# Reading a minibinder's interface with a fungal protein

We start with a 76-residue helical minibinder, rich in arginine and glutamate, for which the prediction finds no reliable position on its target. That target is a fungal-type protein kinase domain-containing protein from Agaricomycetes, or possibly one domain of it.

Here is the target: MPYNATIKEEAQYARSLGDGATEDKFHATYSAILTTWFPSDKGYIIDHQVMGEGGKPEYIIVRHAGGKRNPLLIVELKRPSKWNDAGKKEVLSDLTTYIEGRFDLTQYNTIYGLGGIGLNWMVCKMEKSGQHVPQTILGWRADISSDQSYTDFAEVADKIYHIQ

And here is our starting design: MSPAERYRRRLRRALARGDRRRVRAYIHQLDEYGPPDESGLTSEQLLAIYDAGEAPSEEMVELIVAELERRRRRRQ

Structure prediction before any mutation:
């Protein structure tokens, strides 16, 4: 049920690097967690964007359906030093921009966003037919690798599985 | 307001404010539609025009939106 020991060990390694760690030190942890919930044998692709100067989300979770690559979940990460009010706002602002820009690419009305700052994480969603304002689904949680976060993510993942 | 009108309005606002991160995000969104055809522009070309700083904001809006529309038509 909880994340396996390897995922937890990777998360603790990333945490051990301290607040000066760069964002890329968390990519393995988030990739492993996303793979737990969105494996290809259930019809999902985790599209990891090439790191650049900004302007691209870290991951896009896609489901192939109806002959289309439907984005369902957009993931944006920030380094741990962004764990403050400005960084939280920046993550949500980035997610809003990225989700809004992809409504034309999905058959569905809804795209979810996951924001991460180090191991701290949150979830929002936006609806194509609405005002394009993010709705918080899960407020900030301290450790995406924790047993409680496993339970929380299971509930979020279930909502994402039922997007239609 | 349509999704296309909202995109245009937000892009215009980002350009007017000099919000480079958002402008780059809107330009890179085009990559989701694939490469341009012979008459179109790549994301890199649009960024180069933007970075040169010579085009007025409204001209940038029209260039980016025209490319989005060309790529949308190709998907249909």
């Amino acid at each position: 049920m909880p994340y396996n020991a390897t995922i937890k060990e990777e998360a603790q390694y990333a945490r051990s690097l301290g607040d000066g760690a760069t964002e890329d030190k968390f990519h393995a942890t988030y990739s492993a967690i996303l793979t737990t919930w969105f494996p290809s044998d259930k019809g999902y692709i985790i599209d990891h964007q090439v790191m650049g100067e900004g302007g691209k989300p870290e991951y896009i979770i896609v489901r192939h359906a109806g002959g289309k690559r439907n984005p369902l979940l957009i993931v944006e990460l920030k380094r741990p030093s962004k764990w403050n009010d400005a960084g939280k706002k920046e993550v949500l602002s980035d997610l809003t921009t990225y989700i809004e820009g992809r409504f034309d690419l999905t058959q569905y009305n809804t795209i979810y966003g996951l924001g991460g700052i180090g191991l701290n994480w949150m979830v929002c969603k936006m609806e194509k037919s609405g005002q394009h304002v993010p709705q918080t689904i899960l407020g900030w949680r301290a450790d995406i690798s924790s047993d409680q976060s496993y339970t929380d993510f299971a509930e979020v993942a279930d909502k994402i599985y039922h997007i239609q | 307001m349509s999704p296309a009108e909202r995109y245009r309005r937000r892009l215009r606002r980002a350009l007017a404010r000099g919000d480079r991160r958002r402008v780059r995000a809107y330009i890179h969104q085009l990559d989701e539609y694939g490469p341009p055809d012979e008459s179109g522009l790549t994301s890199e070309q649009l960024l180069a025009i933007y970075d040169a700083g010579e085009a007025p904001s409204e001209e940038m809006v029209e260039l980016i939106v025209a490319e989005l529309e060309r790529r949308r038509r190709r998907r249909q």

The structures and binding effects we discuss are computed predictions, and none is a measurement. Every replacement is in the binder, and each variant is built from the running best and compared with it.

## R21->K + A25->T + R75->D

R21 and A25 sit in helix 2 and R75 in helix 4, with no contacts we can assign. What these replacements produce, in the prediction, is weaker binding. The variant has no reliable position either, so contacts cannot tell us why. We keep the starting design.

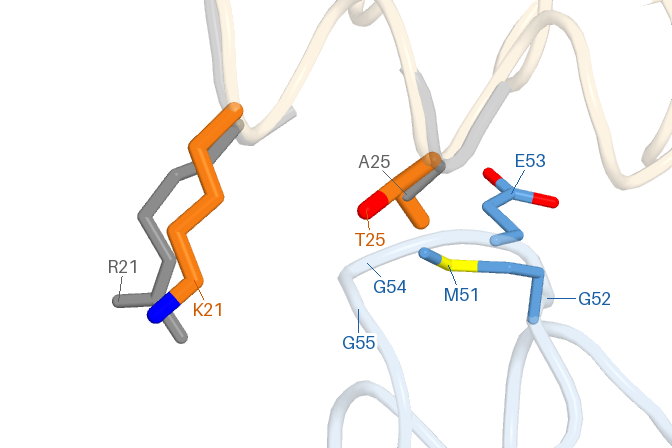
R21->K + A25->T near target M51 to G55, with the old binder laid onto the new pose, old side chains gray, new ones orange and target residues blue. The close-ups each come from a single predicted structure, whose polar contacts are dashed; some don't hold up in repeat predictions, and the text doesn't count them.

## Q45->E

Q45, in helix 3 and without a known partner, trades its amide for an acid. With Q45->E, predicted binding holds about steady. The binder's placement remains uncertain, and we leave the replacement behind.

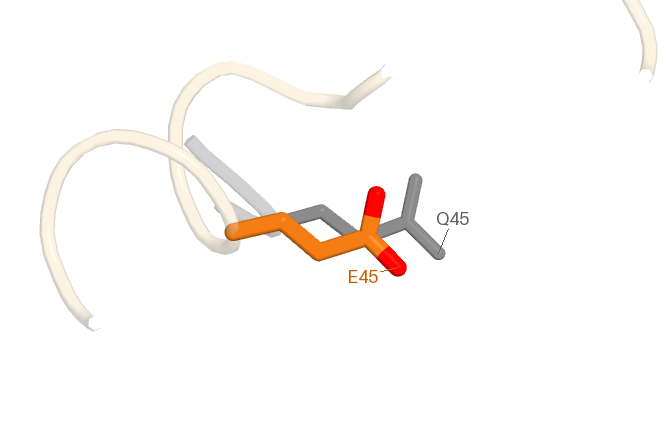
Q45->E, with no target residue close enough to draw.

## R21->K + A25->R + H28->F

These positions all lie in helix 2, with no established partners. For binding to the target, the combination is predicted to be detrimental. The added charge and bulk yield no trustworthy pose to interpret, and the starting design stays.

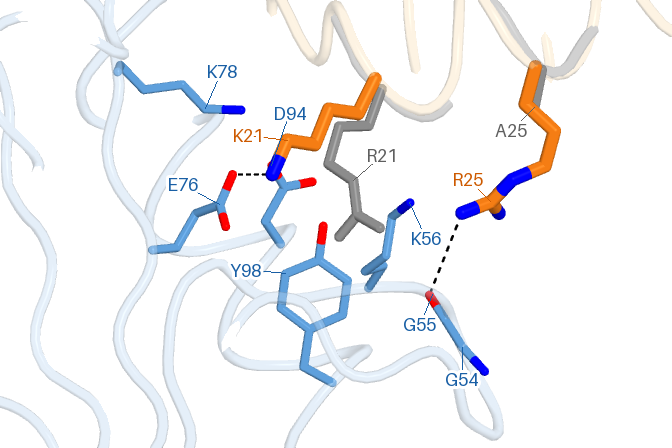
R21->K + A25->R near target G55, K56, D94 and Y98, with the old binder laid onto the new pose.

## Y33->L

Farther along helix 2, Y33, whose contacts are also unknown, gives up its ring and hydroxyl. For Y33->L, the model expects binding to fall. Neither pose is dependable enough to explain this, and we keep tyrosine.

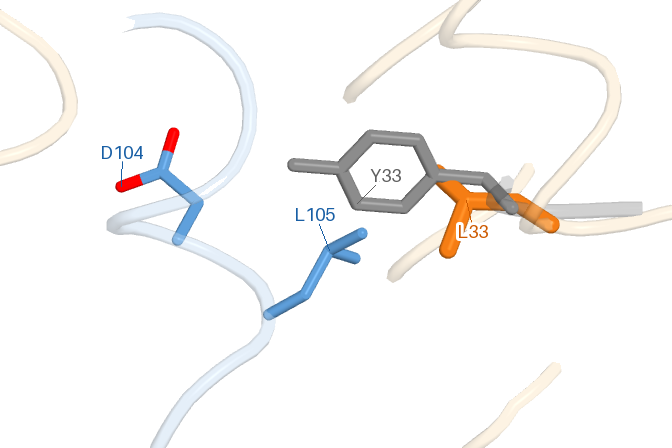
Y33->L beside target D104 and L105.

## R21->F

R21, still without a defined partner, becomes an uncharged aromatic. What R21->F produces is tighter predicted binding. We now have a credible pose, with F21 against target G55, D94 and Y98. A flat ring plausibly fits between the exposed backbone of a loop glycine and a helical tyrosine better than a flexible, charged chain does. This becomes the running best.

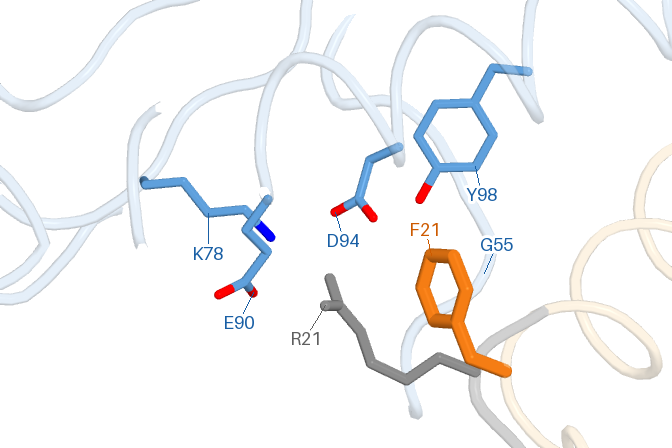
R21->F among target G55, D94 and Y98.

## R24->K + Q29->M + D31->N

In helix 2, R24 forms a salt bridge with target E53. Q29 hydrogen-bonds to the backbone of target T97 and rests on target G101, while D31 grazes target K56. With these replacements, predicted binding weakens sharply. The pose becomes uncertain. Lysine's shorter reach or the loss of glutamine's hydrogen bond may matter, but we cannot separate the effects, and we keep none of the three.

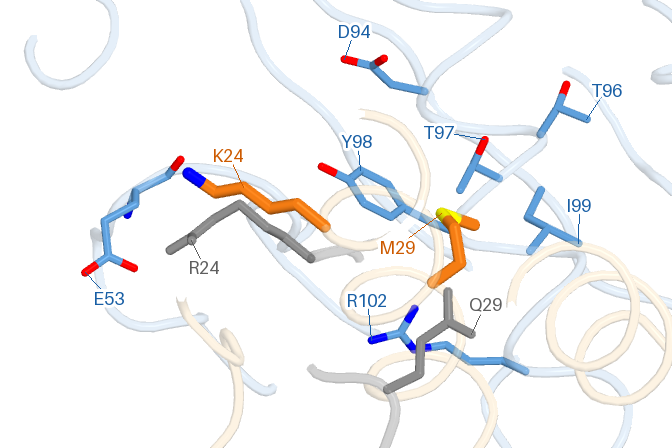
R24->K + Q29->M near target E53, T97 and R102, with the variant laid onto the earlier pose.

## H28->S

H28, in helix 2, lies against the target loop at G55 and K56. For binding to the target, H28->S is predicted to be strongly detrimental. The model can no longer place the binder reliably, perhaps because serine is too short to cover that loop. Histidine stays.

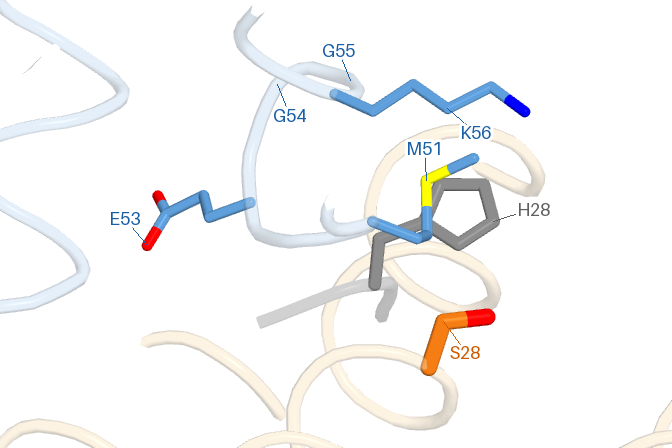
H28->S beside target E53, G54, G55 and K56.

## F21->N

Here a small polar amide replaces the ring that touches target G55, D94 and Y98. For F21->N, the model expects binding to fall steeply. The defined pose disappears, which supports the idea that this site needs a broad nonpolar face. We keep F21.

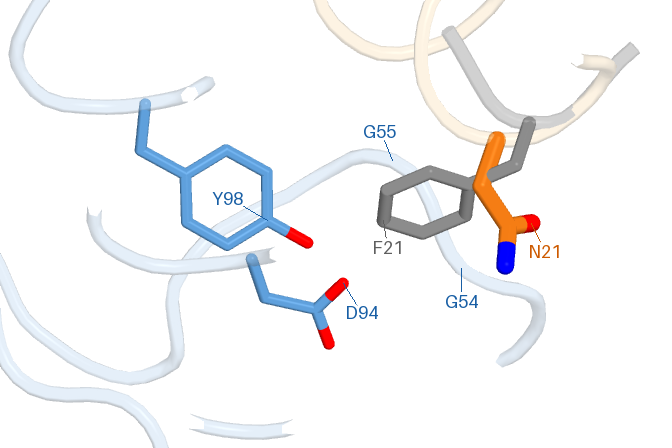
F21->N near target G54, G55, D94 and Y98.

## Y26->W + Q29->L + E32->D

Along helix 2, Y26 touches target T97, Q29 meets the target's T97 backbone and G101, and E32 pairs with target R102 while touching target L105. What this set produces is much tighter predicted binding.

W26 now rests on target G101, L29 covers target G101 and R102, and D32 retains the salt bridge. Elsewhere, binder R6, Y7 and R22 gain contacts with target E100, D104 and S93, respectively, while binder R10 and Y33 lose hydrogen bonds. The glycine probably leaves a hollow in the target helix that nonpolar side chains can fill, though no single replacement can claim the credit. All three enter the running best.

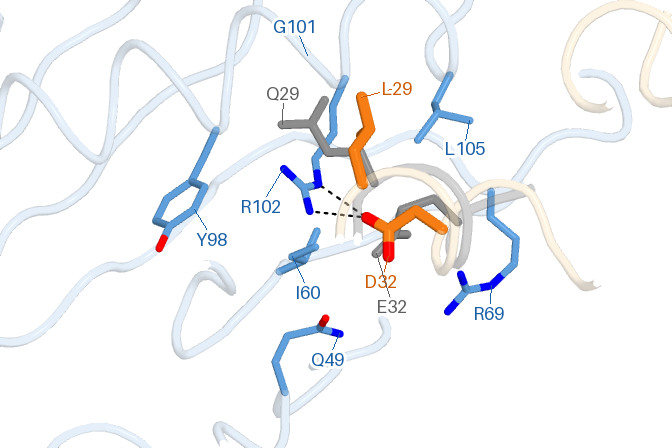
Q29->L + E32->D near target Y98, G101, R102 and L105.

## Y33->L + R72->H + R75->Y

Y33 in helix 2 and R75 in helix 4 lean on target L105, while R72, also in helix 4, touches target D104. With this combination, modelled binding weakens greatly.

Yet those contacts survive, Y75 adds a hydrogen bond to the target's L105 backbone, and binder A25 reaches target Y98. The contacts therefore do not explain the drop, although removing positive charge near an aspartate might contribute. The running best stands.

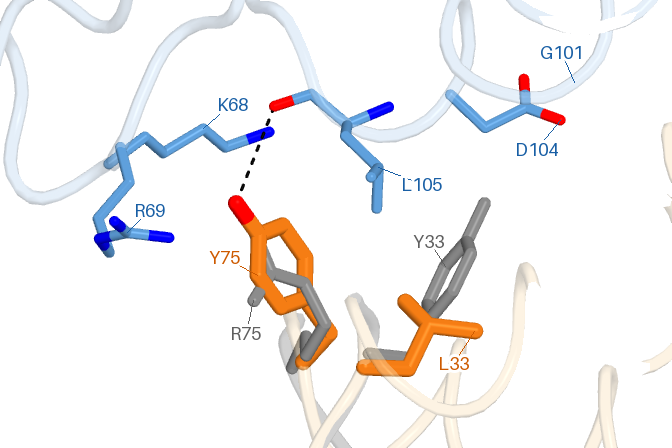
Y33->L + R75->Y near target K68, D104 and L105.

## I49->L + M60->L + I64->A

I49 in helix 3, and M60 and I64 in helix 4, make no lasting contact with the target. For binding, these replacements are predicted to be strongly beneficial.

The new residues make no lasting contact either, but the interface shifts. Binder R24 gains a hydrogen bond to the target's G54 backbone, and W26 extends onto target T97 and E100. Binder Y7 loses its bond to target D104, and H28 leaves target G55. The benefit is presumably indirect, perhaps through how the binder's helices fit together. We carry all three forward.

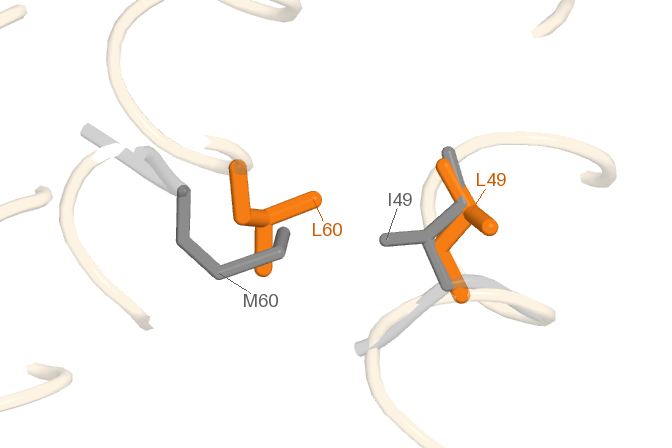
I49->L + M60->L, with no target residue near enough to show.

## H28->E + L29->A + D32->E

Back in helix 2, H28 touches target K56, L29 covers target G101 and R102, and D32 pairs with target R102 and touches target L105. For this set, the model expects binding to fall sharply. No reliable pose remains. Shrinking leucine may uncover the target helix, but the other replacements could also contribute. We adopt none.

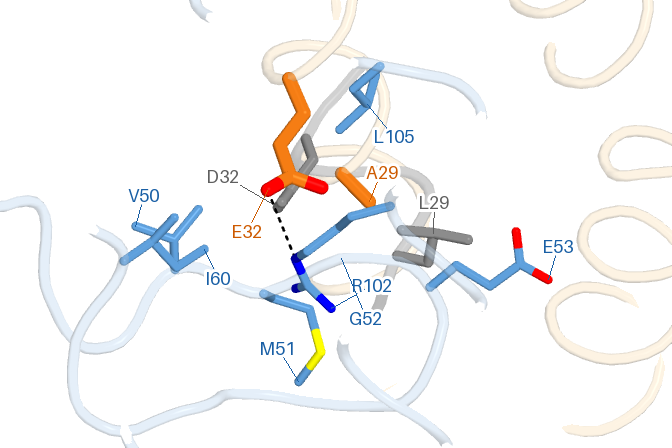
L29->A + D32->E near target I60, R102 and L105.

## F21->L + R24->Y + L47->Q

F21 sits against target G54, G55, D94 and Y98, and R24 holds the target's E53 and G54 backbone. L47, in helix 3, has no consistent target partner. What these replacements produce is far weaker predicted binding. The placement becomes doubtful, plausibly because leucine lacks a flat face and tyrosine cannot form the salt bridge. The running best is unchanged.

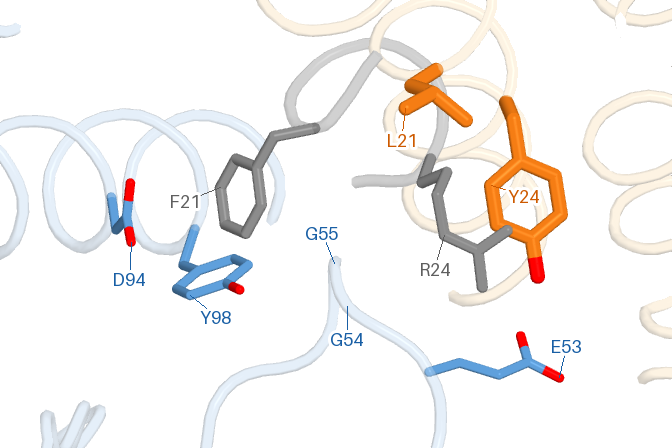
F21->L + R24->Y near target E53, G55 and Y98, with the variant laid onto the earlier pose.

## F21->E + H28->D + S39->D

Acids now replace F21, between the target's loop and helix, H28, against target K56, and S39, a loop residue with no steady partner. With these replacements, computed binding weakens greatly.

E21 only brushes target G55. D28 still touches target K56, D39 stays out of the interface, and binder R24 loses its packing against target E53. Putting an acid in place of the ring near target D94 is a likely cause, though it is not isolated here. We set the variant aside.

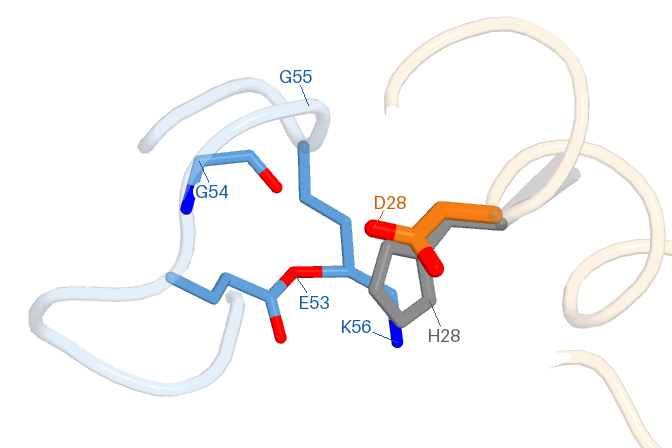
H28->D beside target E53, G54, G55 and K56.

## R22->Y

R22, in helix 2, hydrogen-bonds to target S93 and T97 and forms a salt bridge with target D94. For binding to the target, R22->Y is predicted to be severely detrimental. This replacement alone unsettles the pose, probably because tyrosine supplies neither arginine's charge nor its spread of hydrogen-bond donors. Arginine stays.

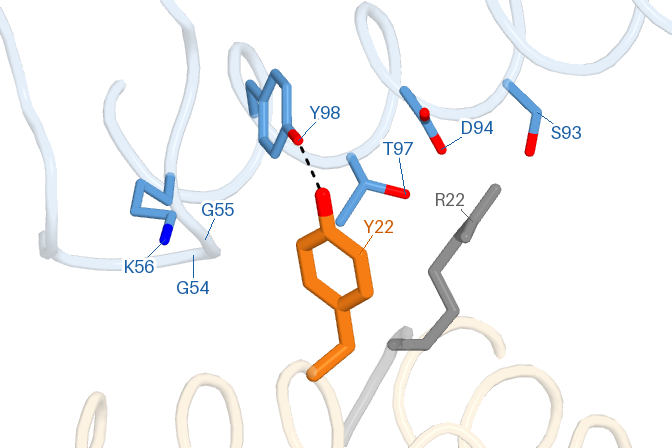
R22->Y near target S93, D94, T97 and Y98.

## R6->H + F21->R + A25->T

R6, in helix 1, pairs with target E100 and touches target H132. F21 spans the target's loop and helix, and A25 lies against target G55. For this combination, the model expects binding to fall a long way. We again lose a dependable pose. That fits our earlier comparison of arginine and phenylalanine at position 21, although a lost salt bridge or crowding by threonine could add to it. None is retained.

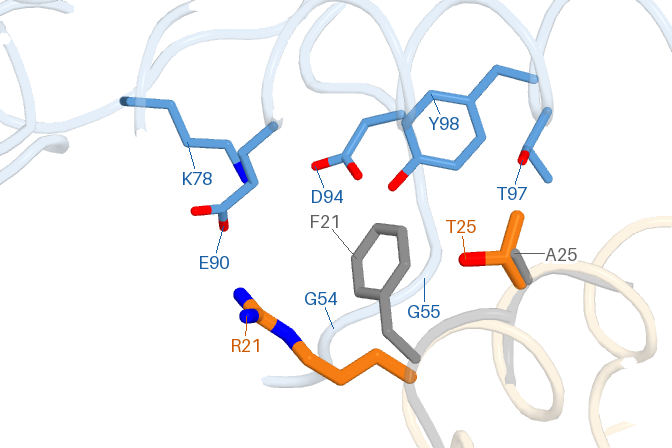
F21->R + A25->T near target G55, D94 and Y98, with the variant laid onto the earlier pose.

## R10->H

R10, in helix 1, lies against target E100 and forms a salt bridge with it. What R10->H produces is essentially unaltered predicted binding. H10 touches and hydrogen-bonds to the same glutamate, while binder W26 loses contact with it. A hydrogen bond seems an adequate substitute here, but with no clear gain we keep R10.

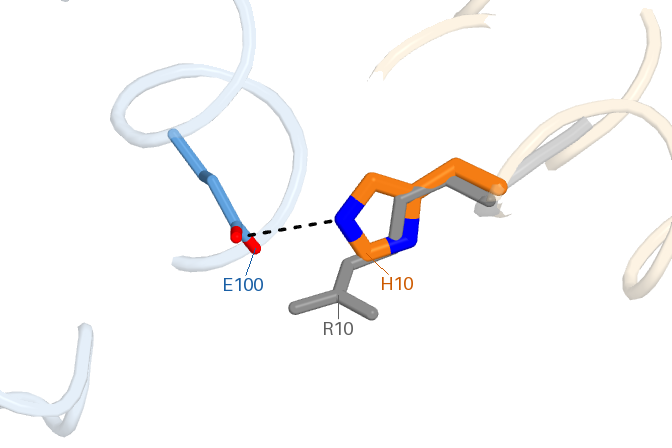
R10->H beside target E100.

## What this target wants from a binder

The best design overall carries R21->F + Y26->W + Q29->L + E32->D + I49->L + M60->L + I64->A. It has a confidently modelled interface and is predicted to bind far better than the start.

Here is its sequence: MSPAERYRRRLRRALARGDRFRVRAWIHLLDDYGPPDESGLTSEQLLALYDAGEAPSEELVELAVAELERRRRRRQ

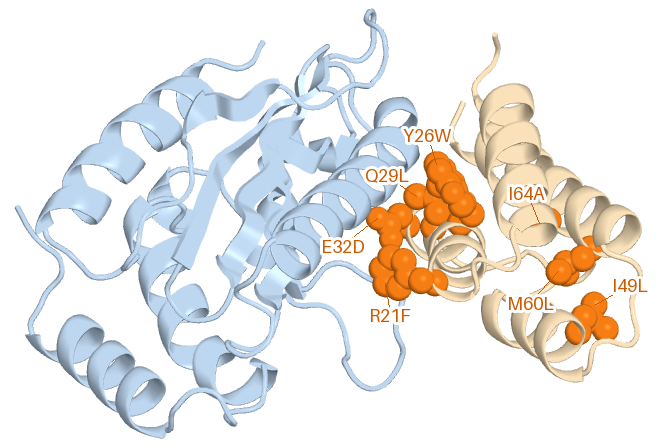
The whole final complex, with the target pale blue, the binder pale orange and side chains that differ from the start as orange spheres.

The predictions favor an interface carried by binder helix 2, lying between the target's E53 to K56 loop and its S93 to L105 helical stretch. Single replacements give the clearest evidence: phenylalanine at 21 against target G55 and Y98, arginine at 22 for target S93, D94 and T97, and histidine over serine at 28. Nonpolar bulk at 26 and 29, covering target G101, also appears favored, though that evidence comes from grouped replacements.

Around this center, the modelled charges are complementary. Binder R24 meets target E53, D31 meets target K56, D32 meets target R102, R6 and R10 meet target E100, and R72 meets target D104. Position 10 also tolerates histidine. Binder Y33 rests on target D104 and L105, and away from the interface the predictions favor binder L49, L60 and A64 as a set.

They disfavor polar or charged substitutes for the ring at 21, serine at 28 and tyrosine at 22. Combinations that remove R24, shrink L29, or replace Y33 along with R72 and R75 also fare poorly in the predictions, the last even while adding contacts.